Researcher: How does the starting design, a 78-residue minibinder, sit on its target, a glutathione S-transferase N-terminal domain-containing protein from a Deltaproteobacteria bacterium?

Target: MITLYAWNTPNGRKPLILLEELGAPYTLRPVPLDGAQKTPEFLKLNPNGKIPALVDSDGGEPIVVFESGAILQHLAERFGAFLPTSGQARASTLAWLHFQMSAVGPMAGQLGQFLRRHADDAVGIAHFREEVDRVYGVLNTRLGEAPYLGGDEVSIADFATWPWVDGRRFIQLDLERFPNVSDWFNRLGERPALRRAMDIKFTGV

Starting binder: MFFLVLLDEEDAQYFLRNFEWDLRMFLKKKKKDGDDKVSLKALAKFVKEFLEEFEEYFRNRAGDDDDDDDDDDDDDDF

Co-folded model of the target and the binder:
Amino acid sequence: MITLYAWNTPNGRKPLILLEELGAPYTLRPVPLDGAQKTPEFLKLNPNGKIPALVDSDGGEPIVVFESGAILQHLAERFGAFLPTSGQARASTLAWLHFQMSAVGPMAGQLGQFLRRHADDAVGIAHFREEVDRVYGVLNTRLGEAPYLGGDEVSIADFATWPWVDGRRFIQLDLERFPNVSDWFNRLGERPALRRAMDIKFTGV
Amino acid sequence: MFFLVLLDEEDAQYFLRNFEWDLRMFLKKKKKDGDDKVSLKALAKFVKEFLEEFEEYFRNRAGDDDDDDDDDDDDDDF
């Protein structure tokens, strides 16, 4: 039994995409960002009080995973797909997964927060805009060298990164500046499983 | 959709800044496609789609208006 605790955010959508791509059975537990993620019960799943979190109860004692990148790696290893098992292909996939976790998400998220909550802080906005431009430029260069972030085949690195390109309007990012990212984004967006994942609604719980 | 999501001044200004940006991108794309003018029907469609997306954005963040200086970007959208 796989139980995913998530909400409609870029980080919450990463494991949904992978679960649909795997065709794996799972239960979605919506966790609205209204304080539910800060309850003592949820903090037992993620001490940082953030979504997503996952509980894997198959095969004995439950495995609890937090951090969207760790969840993707756990699922890919459990089902034997979307993460190469050895060699350069695995190393590259993990490197680009961690690039999403350490650079793409944090810099884009900080820019979005400043645009929304600190719009008068021109120095802060310029700082995070510059980093976002640089980081998405790094993605664009990589996607000019390979069809997917990890290499020749789609992987968890792509599924971690795609939602953070999908959300580009909230940081006022013109994707025409990054044509290789744009091509990759549109190609992945046509995958039936990815479309199913992005159509999942969290409201009405 | 229904418009029961209430915006404070800060979020209303964020909404307006994003509307201006998205409108510029929409008009830029029309000019790139060779269109010097935009029909009122095309503009109405753009406005409707913008409103639907931003309503969903604010609804999904309804509890995020507390004076929480936490880093929302690791867990949240932009």

Modeller: Every structure and binding outcome here comes from computation rather than experiment. The binder's first helix lays Tyr14 against target Leu115 and Arg116, and Trp21 along target Gln172, Leu173 and Asp174. Its second helix brings Phe54 and Tyr57 onto target Phe170. Binder Asp22 and Glu53 form salt bridges with target Arg169, and an acidic tail makes scattered contacts.

Researcher: What happens with p.Trp21Val and p.Asp64Asn?

Modeller: Trp21 covers target residues 172 to 174, while Asp64 grazes target Leu33 and Arg116. The pair is predicted to be tolerated, and the start remains the running best. In a shifted pose, Val21 reaches only target Gln172 and Asn64 has no lasting partner. Binder Asp22 settles against target Arg169, perhaps compensating.

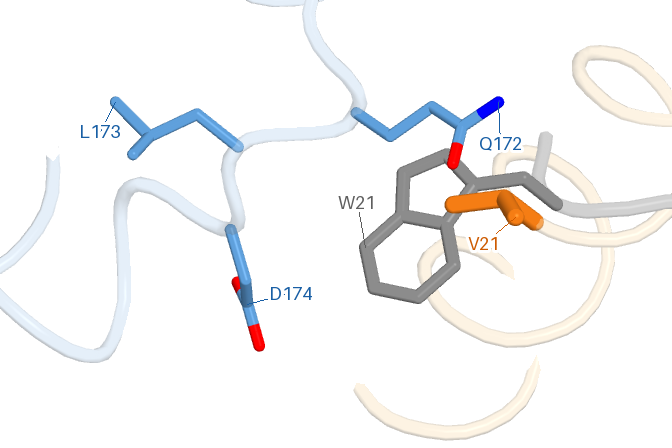
Binder p.Trp21Val beside target Gln172, Leu173 and Asp174, with the old side chain gray, the new orange and target residues blue. The close-ups each come from a single predicted structure, whose polar contacts are dashed; the text counts only contacts that most of the models share.

Researcher: And p.Asp22Glu with p.Lys28Arg?

Modeller: Asp22 pairs with target Arg169, and Lys28 with target Asp174. This step is a predicted gain and becomes the running best. The pose moves, Glu22 lies against Arg169 while keeping the salt bridge, and Arg28 bridges both target Asp174 and Glu176. Greater reach with the same charges probably helps, though neither change is isolated.

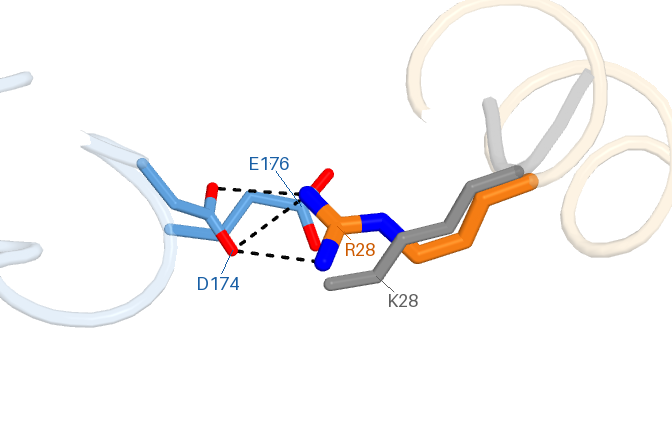
Binder p.Lys28Arg with target Asp174 and Glu176.

Researcher: What about p.Glu10Gln, p.Phe54Trp, p.Phe58Glu and p.Asp70Ser?

Modeller: On the target, Glu10 meets Arg117, Phe54 meets Phe170, Phe58 brushes Arg116, and Asp70's backbone hydrogen-bonds to Lys50. The set is predicted to be damaging and is dropped. Gln10 bonds to Arg117's backbone, but the other three disengage, and binder Tyr14 loses its bond to Phe170's backbone. Disruption around Phe170 may contribute.

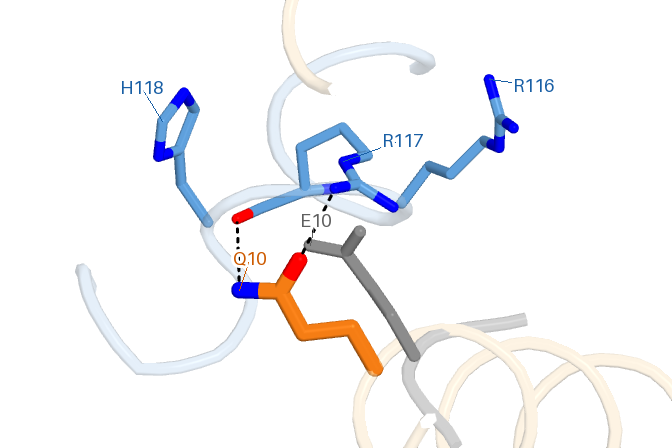
Binder p.Glu10Gln near target Arg116, Arg117 and His118.

Researcher: How do p.Glu10Asp and p.Asn60Gly fare?

Modeller: Glu10 rests on target Arg117; Asn60 touches target Asn8 and bonds through its backbone to target Trp7. The prediction is essentially unchanged, so neither is kept. Asp10 forms a salt bridge with Arg117, Gly60 bonds to target Leu33's backbone, and binder Arg59 takes over the Trp7 bond. The shifted pose seems to trade comparable contacts.

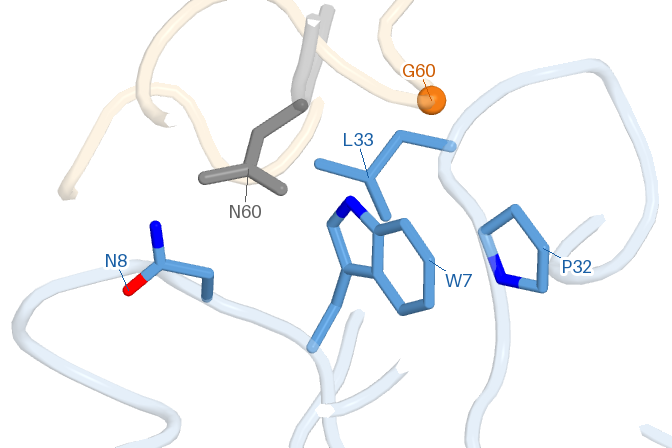
Binder p.Asn60Gly among target Trp7, Asn8, Pro32 and Leu33.

Researcher: And p.Asp74Ser with p.Asp76Gln, in the tail?

Modeller: Asp74 skims target Thr9, and Asp76 hydrogen-bonds to target Asn11. These changes are predicted to be tolerated, leaving the running best in place. The pose shifts and both new residues make only glancing contacts, including with target Lys50, suggesting neither acid is essential here.

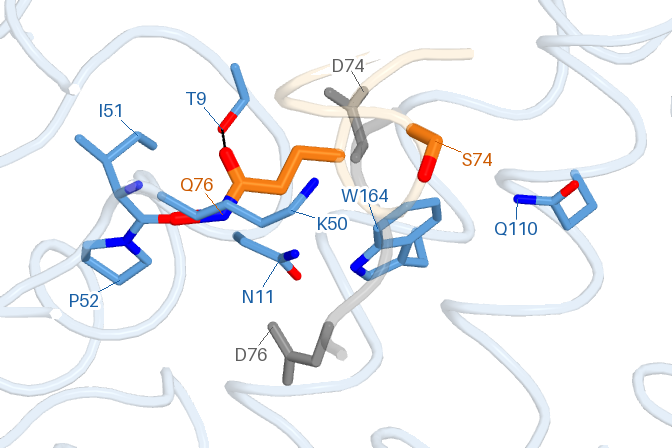
Binder p.Asp76Gln and p.Asp74Ser near target Thr9, Asn11 and Lys50, with the old binder laid onto the new pose.

Researcher: What do p.Glu10Asp and p.Glu22Lys do?

Modeller: Glu10 contacts target Arg117, and Glu22 pairs with target Arg169. The result is a predicted loss, and both are discarded. Asp10 makes only faint contact in the altered pose, while Lys22 puts a positive charge beside Arg169. Since Asp10 appeared in a tolerated step, repulsion is the likelier cause.

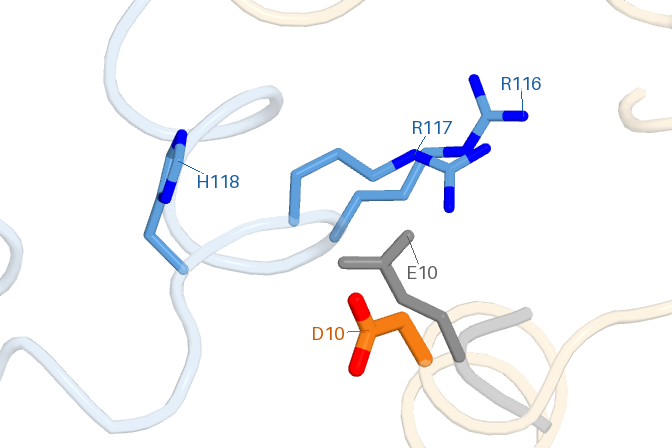
Binder p.Glu10Asp beside target Arg116, Arg117 and His118.

Researcher: What of p.Glu49Ser, p.Phe50Val, p.Asn60Ala and p.Asp77Trp?

Modeller: Glu49 and Phe50 have no stable target partner, Asn60 meets target Trp7 and Asn8, and Asp77 grazes target Lys50. Together they give a predicted gain, and all four enter the running best. Trp77 leans on target Gln113, Ala60 keeps the Trp7 bond, and Ser49 and Val50 brush target Arg169. Binder Glu56 switches from target Asn8 to a salt bridge with Lys201. The added contacts may help, but credit cannot be divided.

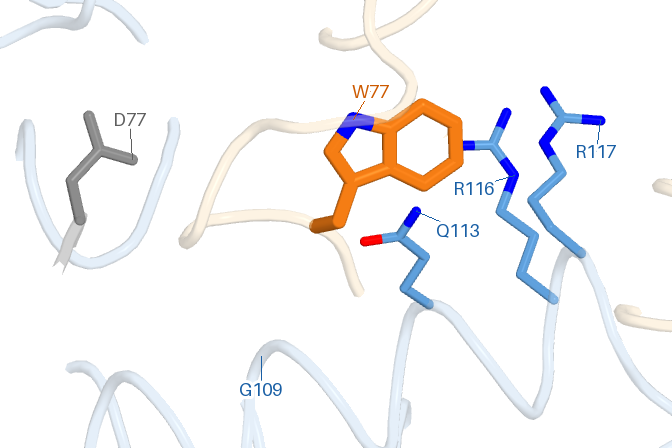
Binder p.Asp77Trp near target Gln113, Arg116 and Arg117, with the old binder laid onto the new pose.

Researcher: And p.Trp21Phe with p.Glu53Asp?

Modeller: Trp21 lies on target Gln172 and Asp174; Glu53 pairs with target Arg169 and touches Phe170. The step is predicted to be advantageous and is carried forward. Phe21 also reaches target Leu173, Asp53 keeps the salt bridge, and binder Asn18 gains hydrogen bonds to Gln172 and Arg169's backbone. The smaller side chains may let the helices seat more snugly.

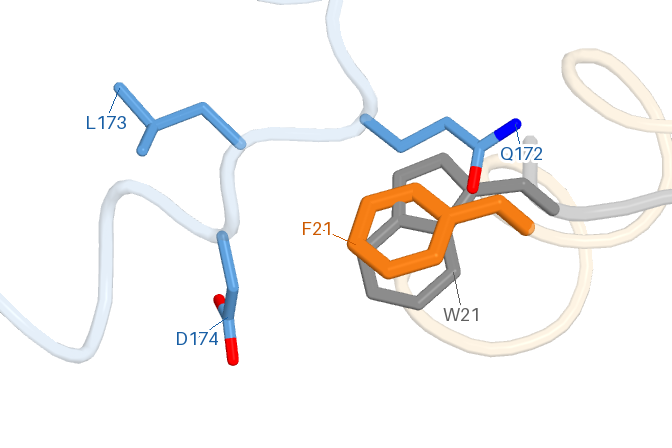
Binder p.Trp21Phe against target Gln172, Leu173 and Asp174.

Researcher: How about p.Arg17His and p.Glu56Tyr?

Modeller: Arg17 hydrogen-bonds to target Leu115's backbone, and Glu56 now only skims target Asn8 and Lys201. A large predicted loss rules the pair out. Tyr56 rests on both of those and bonds to target Arg13 and Phe202's backbone, yet His17 merely brushes target Gln172. Losing arginine's long reach to the backbone may outweigh those additions, though Tyr56 could share the blame.

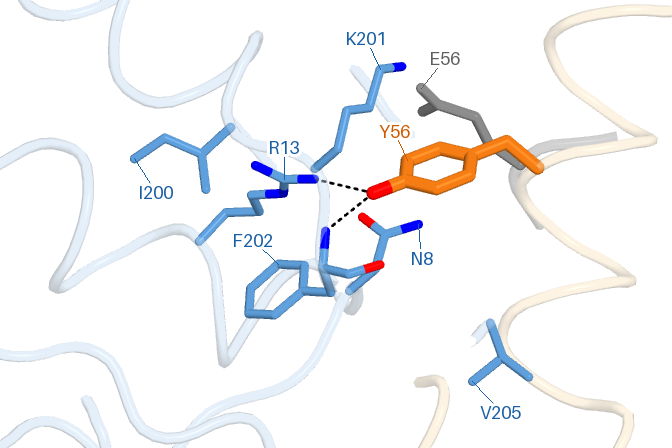
Binder p.Glu56Tyr among target Asn8, Arg13, Lys201 and Phe202.

Researcher: What follows from p.Phe21Glu, p.Ser49Lys, p.Phe54Val and p.Tyr57Phe?

Modeller: On the target, Phe21 covers residues 172 to 174, Ser49 bonds to Arg169, Phe54 touches Arg169 and Phe170, and Tyr57 meets Arg116 and Phe170. The set is predicted to be severely damaging and is dropped. No reliable pose emerges. Plausible causes include lost aromatic packing and like charges near target Asp174 and Arg169.

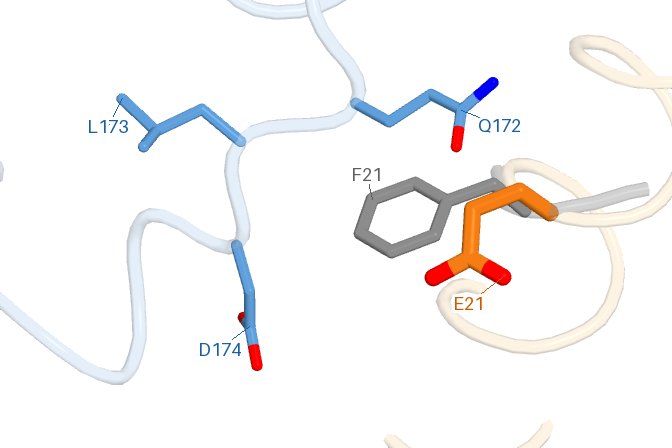
Binder p.Phe21Glu near target Gln172, Leu173 and Asp174, with the variant laid onto the earlier pose.

Researcher: And p.Asp64Asn with p.Asp76Glu?

Modeller: Asp64 grazes target Leu33 and Asp34; Asp76 engages target Leu33, Gln37 and Lys50. The predicted effect is neutral, so the running best stands. Asn64 bonds to Leu33's backbone, Glu76 gives up the Lys50 salt bridge, and the pose shifts. The tail seems able to exchange partners at little cost.

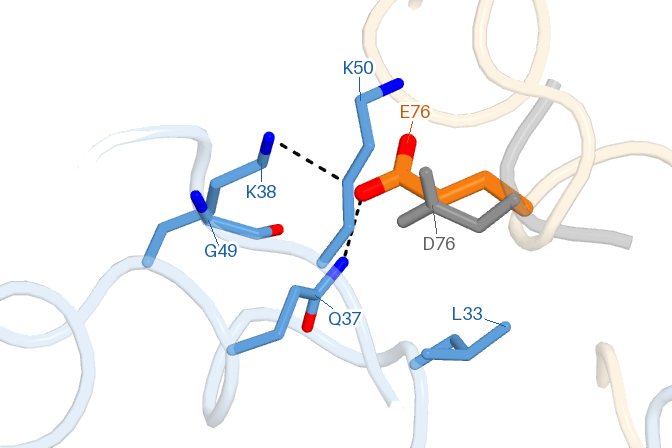
Binder p.Asp76Glu with target Leu33, Gln37 and Lys50.

Researcher: What happens with p.Glu22Asp and p.Arg28Tyr?

Modeller: Glu22 pairs with target Arg169, and Arg28 with target Asp174 and Glu176. This is a predicted loss and is not kept. Asp22 still holds Arg169 in the shifted pose, but Tyr28 finds no steady partner. That points to the missing positive charge beside the target's acidic patch.

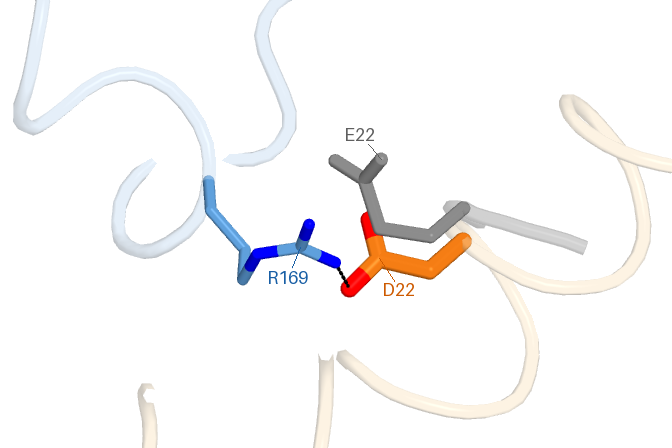
Binder p.Glu22Asp beside target Arg169.

Researcher: And p.Phe54Trp with p.Asp64Leu?

Modeller: Phe54 sits against target Arg169 and Phe170, while Asp64 skims target Leu33 and Asp34. The pair is predicted to be damaging and is set aside. Trp54 keeps both partners and Leu64 rests on Leu33, but binder Asn18 loses its hydrogen bonds. Both steps containing Trp54 fare worse, hinting that the larger ring fits poorly, though neither isolates it.

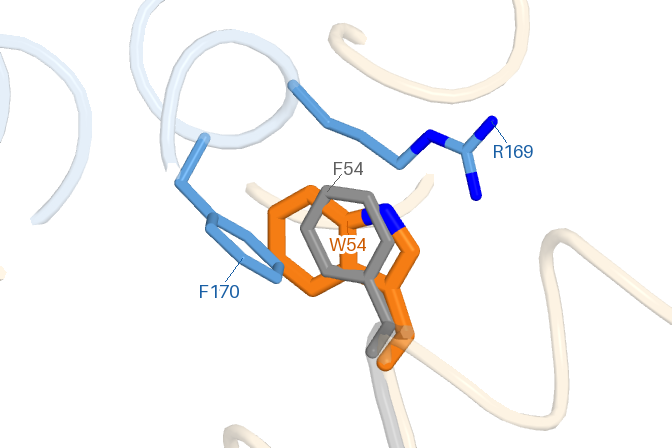
Binder p.Phe54Trp against target Arg169 and Phe170.

Researcher: What about p.Phe2Trp and p.Asp53Asn?

Modeller: Phe2 has no lasting target contact, and Asp53 forms a salt bridge with target Arg169. A predicted loss leaves the running best unchanged. Trp2 also stays off the target, while Asn53 offers Arg169 only a hydrogen bond, and binder Ser49's backbone releases that arginine. Removing the charge is the likely reason.

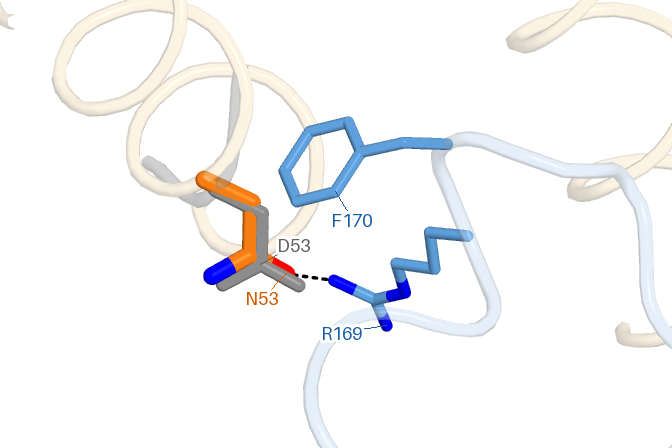
Binder p.Asp53Asn near target Arg169 and Phe170.

Researcher: How do p.Asn18Ser and p.Met25Leu fare?

Modeller: Asn18 hydrogen-bonds to target Gln172 and Arg169's backbone, and Met25 touches target Asp174. The step is predicted to be advantageous and becomes the running best. Leu25 keeps that contact, while Ser18 only grazes Gln172 and Arg169. The contacts do not explain the gain, which also cautions against blaming earlier losses on Asn18's bonds.

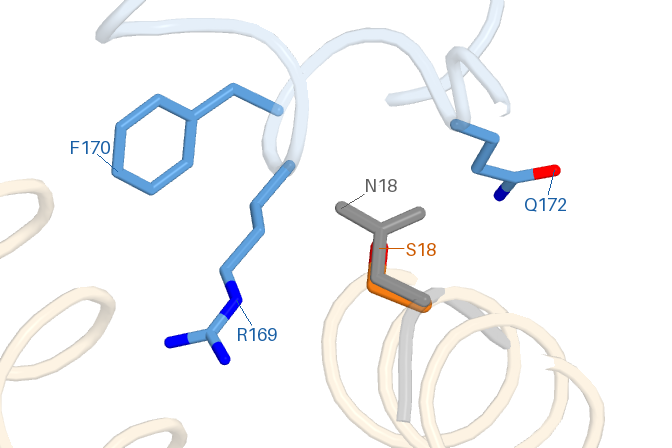
Binder p.Asn18Ser with target Arg169, Phe170 and Gln172.

Researcher: What of p.Leu25Asp, p.Tyr57Arg, p.Arg59Gln and p.Phe78Asp?

Modeller: On the target, Leu25 meets Asp174, Tyr57 lies on Arg116 and Phe170, Arg59 touches Val205, and Phe78 brushes Trp164. The predicted loss is large, and none is kept. There is no dependable pose to inspect, but an acid facing Asp174 and an arginine facing Arg116 could both replace packing with repulsion.

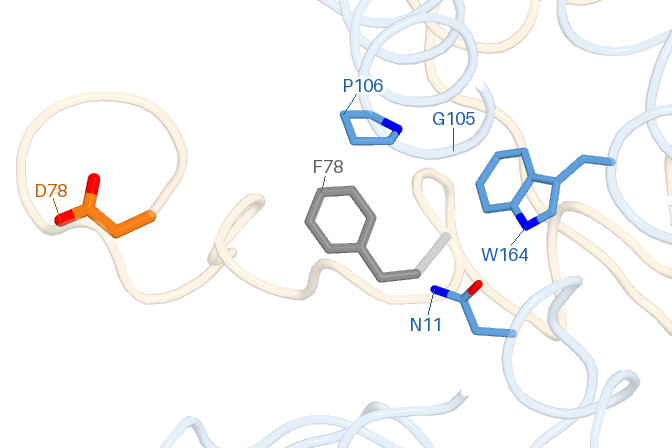
Binder p.Phe78Asp near target Asn11, Pro106 and Trp164, with the variant laid onto the earlier pose.

Researcher: And p.Glu22Trp with p.Asp72Trp?

Modeller: Glu22 pairs with target Arg169, and Asp72 with target Lys50. These changes are predicted to be damaging and are discarded. Trp22 spreads over target Arg169 and residues 172 to 174, while binder Phe21 loses contacts there and Trp72 disengages. The added bulk apparently competes with Phe21 without repaying the lost salt bridges.

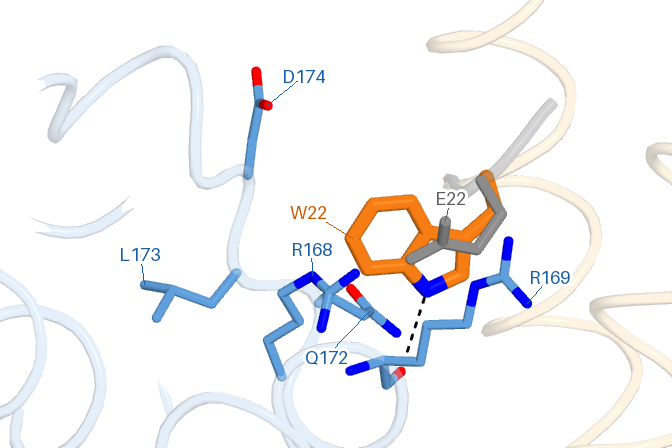
Binder p.Glu22Trp among target Arg169, Gln172, Leu173 and Asp174.

Researcher: What do p.Tyr14Glu and p.Phe21Ser do?

Modeller: Tyr14 rests on target Leu115 and Arg116 and bonds to target Phe170's backbone; Phe21 covers target residues 172 to 174. The pair brings a large predicted loss and is dropped. No trustworthy pose remains, probably because the first helix loses two aromatic anchors at once.

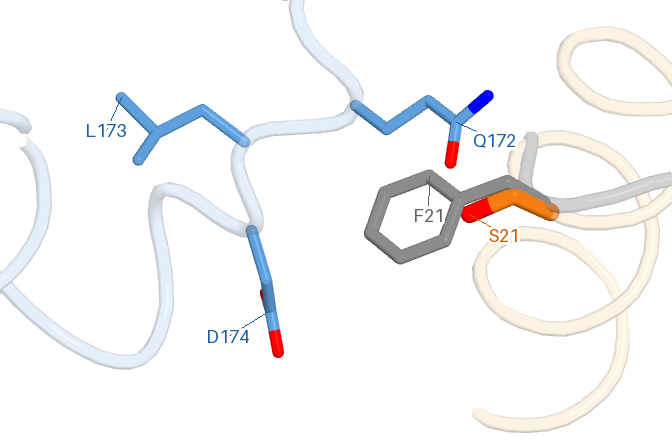
Binder p.Phe21Ser near target Gln172, Leu173 and Asp174, with the variant laid onto the earlier pose.

Researcher: Which design is best overall?

Modeller: The one carrying p.Asn18Ser, p.Trp21Phe, p.Asp22Glu, p.Met25Leu, p.Lys28Arg, p.Glu49Ser, p.Phe50Val, p.Glu53Asp, p.Asn60Ala and p.Asp77Trp. It shows a large predicted gain over the start, with a confidently modelled interface.

Final binder: MFFLVLLDEEDAQYFLRSFEFELRLFLRKKKKDGDDKVSLKALAKFVKSVLEDFEEYFRARAGDDDDDDDDDDDDDWF

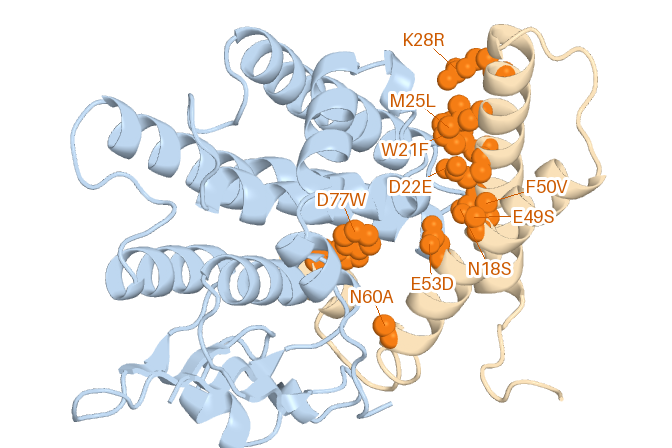
The whole final complex, with the target pale blue, the binder pale orange and side chains that differ from the start as orange spheres.

Researcher: So what does this target want from a binder?

Modeller: The predictions favor aromatic packing flanked by complementary charges. Binder Tyr14, Phe54 and Tyr57 gather around target Phe170 and the nearby Arg116 and Arg169. Binder position 21 suits a nonpolar side chain along target residues 172 to 174, with phenylalanine in the best design and Leu25 beside it. Acids at binder positions 22 and 53 suit target Arg169, and arginine at 28 spans target Asp174 and Glu176. Binder Arg17, reaching target Leu115's backbone, also looks worth keeping, while the tail seems more forgiving.

The predictions disfavor like charges facing those target residues, removing the helices' salt bridges to them, replacing the aromatic anchors with charged or small polar residues, and tryptophan at binder positions 22 or 54. Because the changes came in groups, these preferences are inferences, and extra contacts alone do not ensure a predicted gain.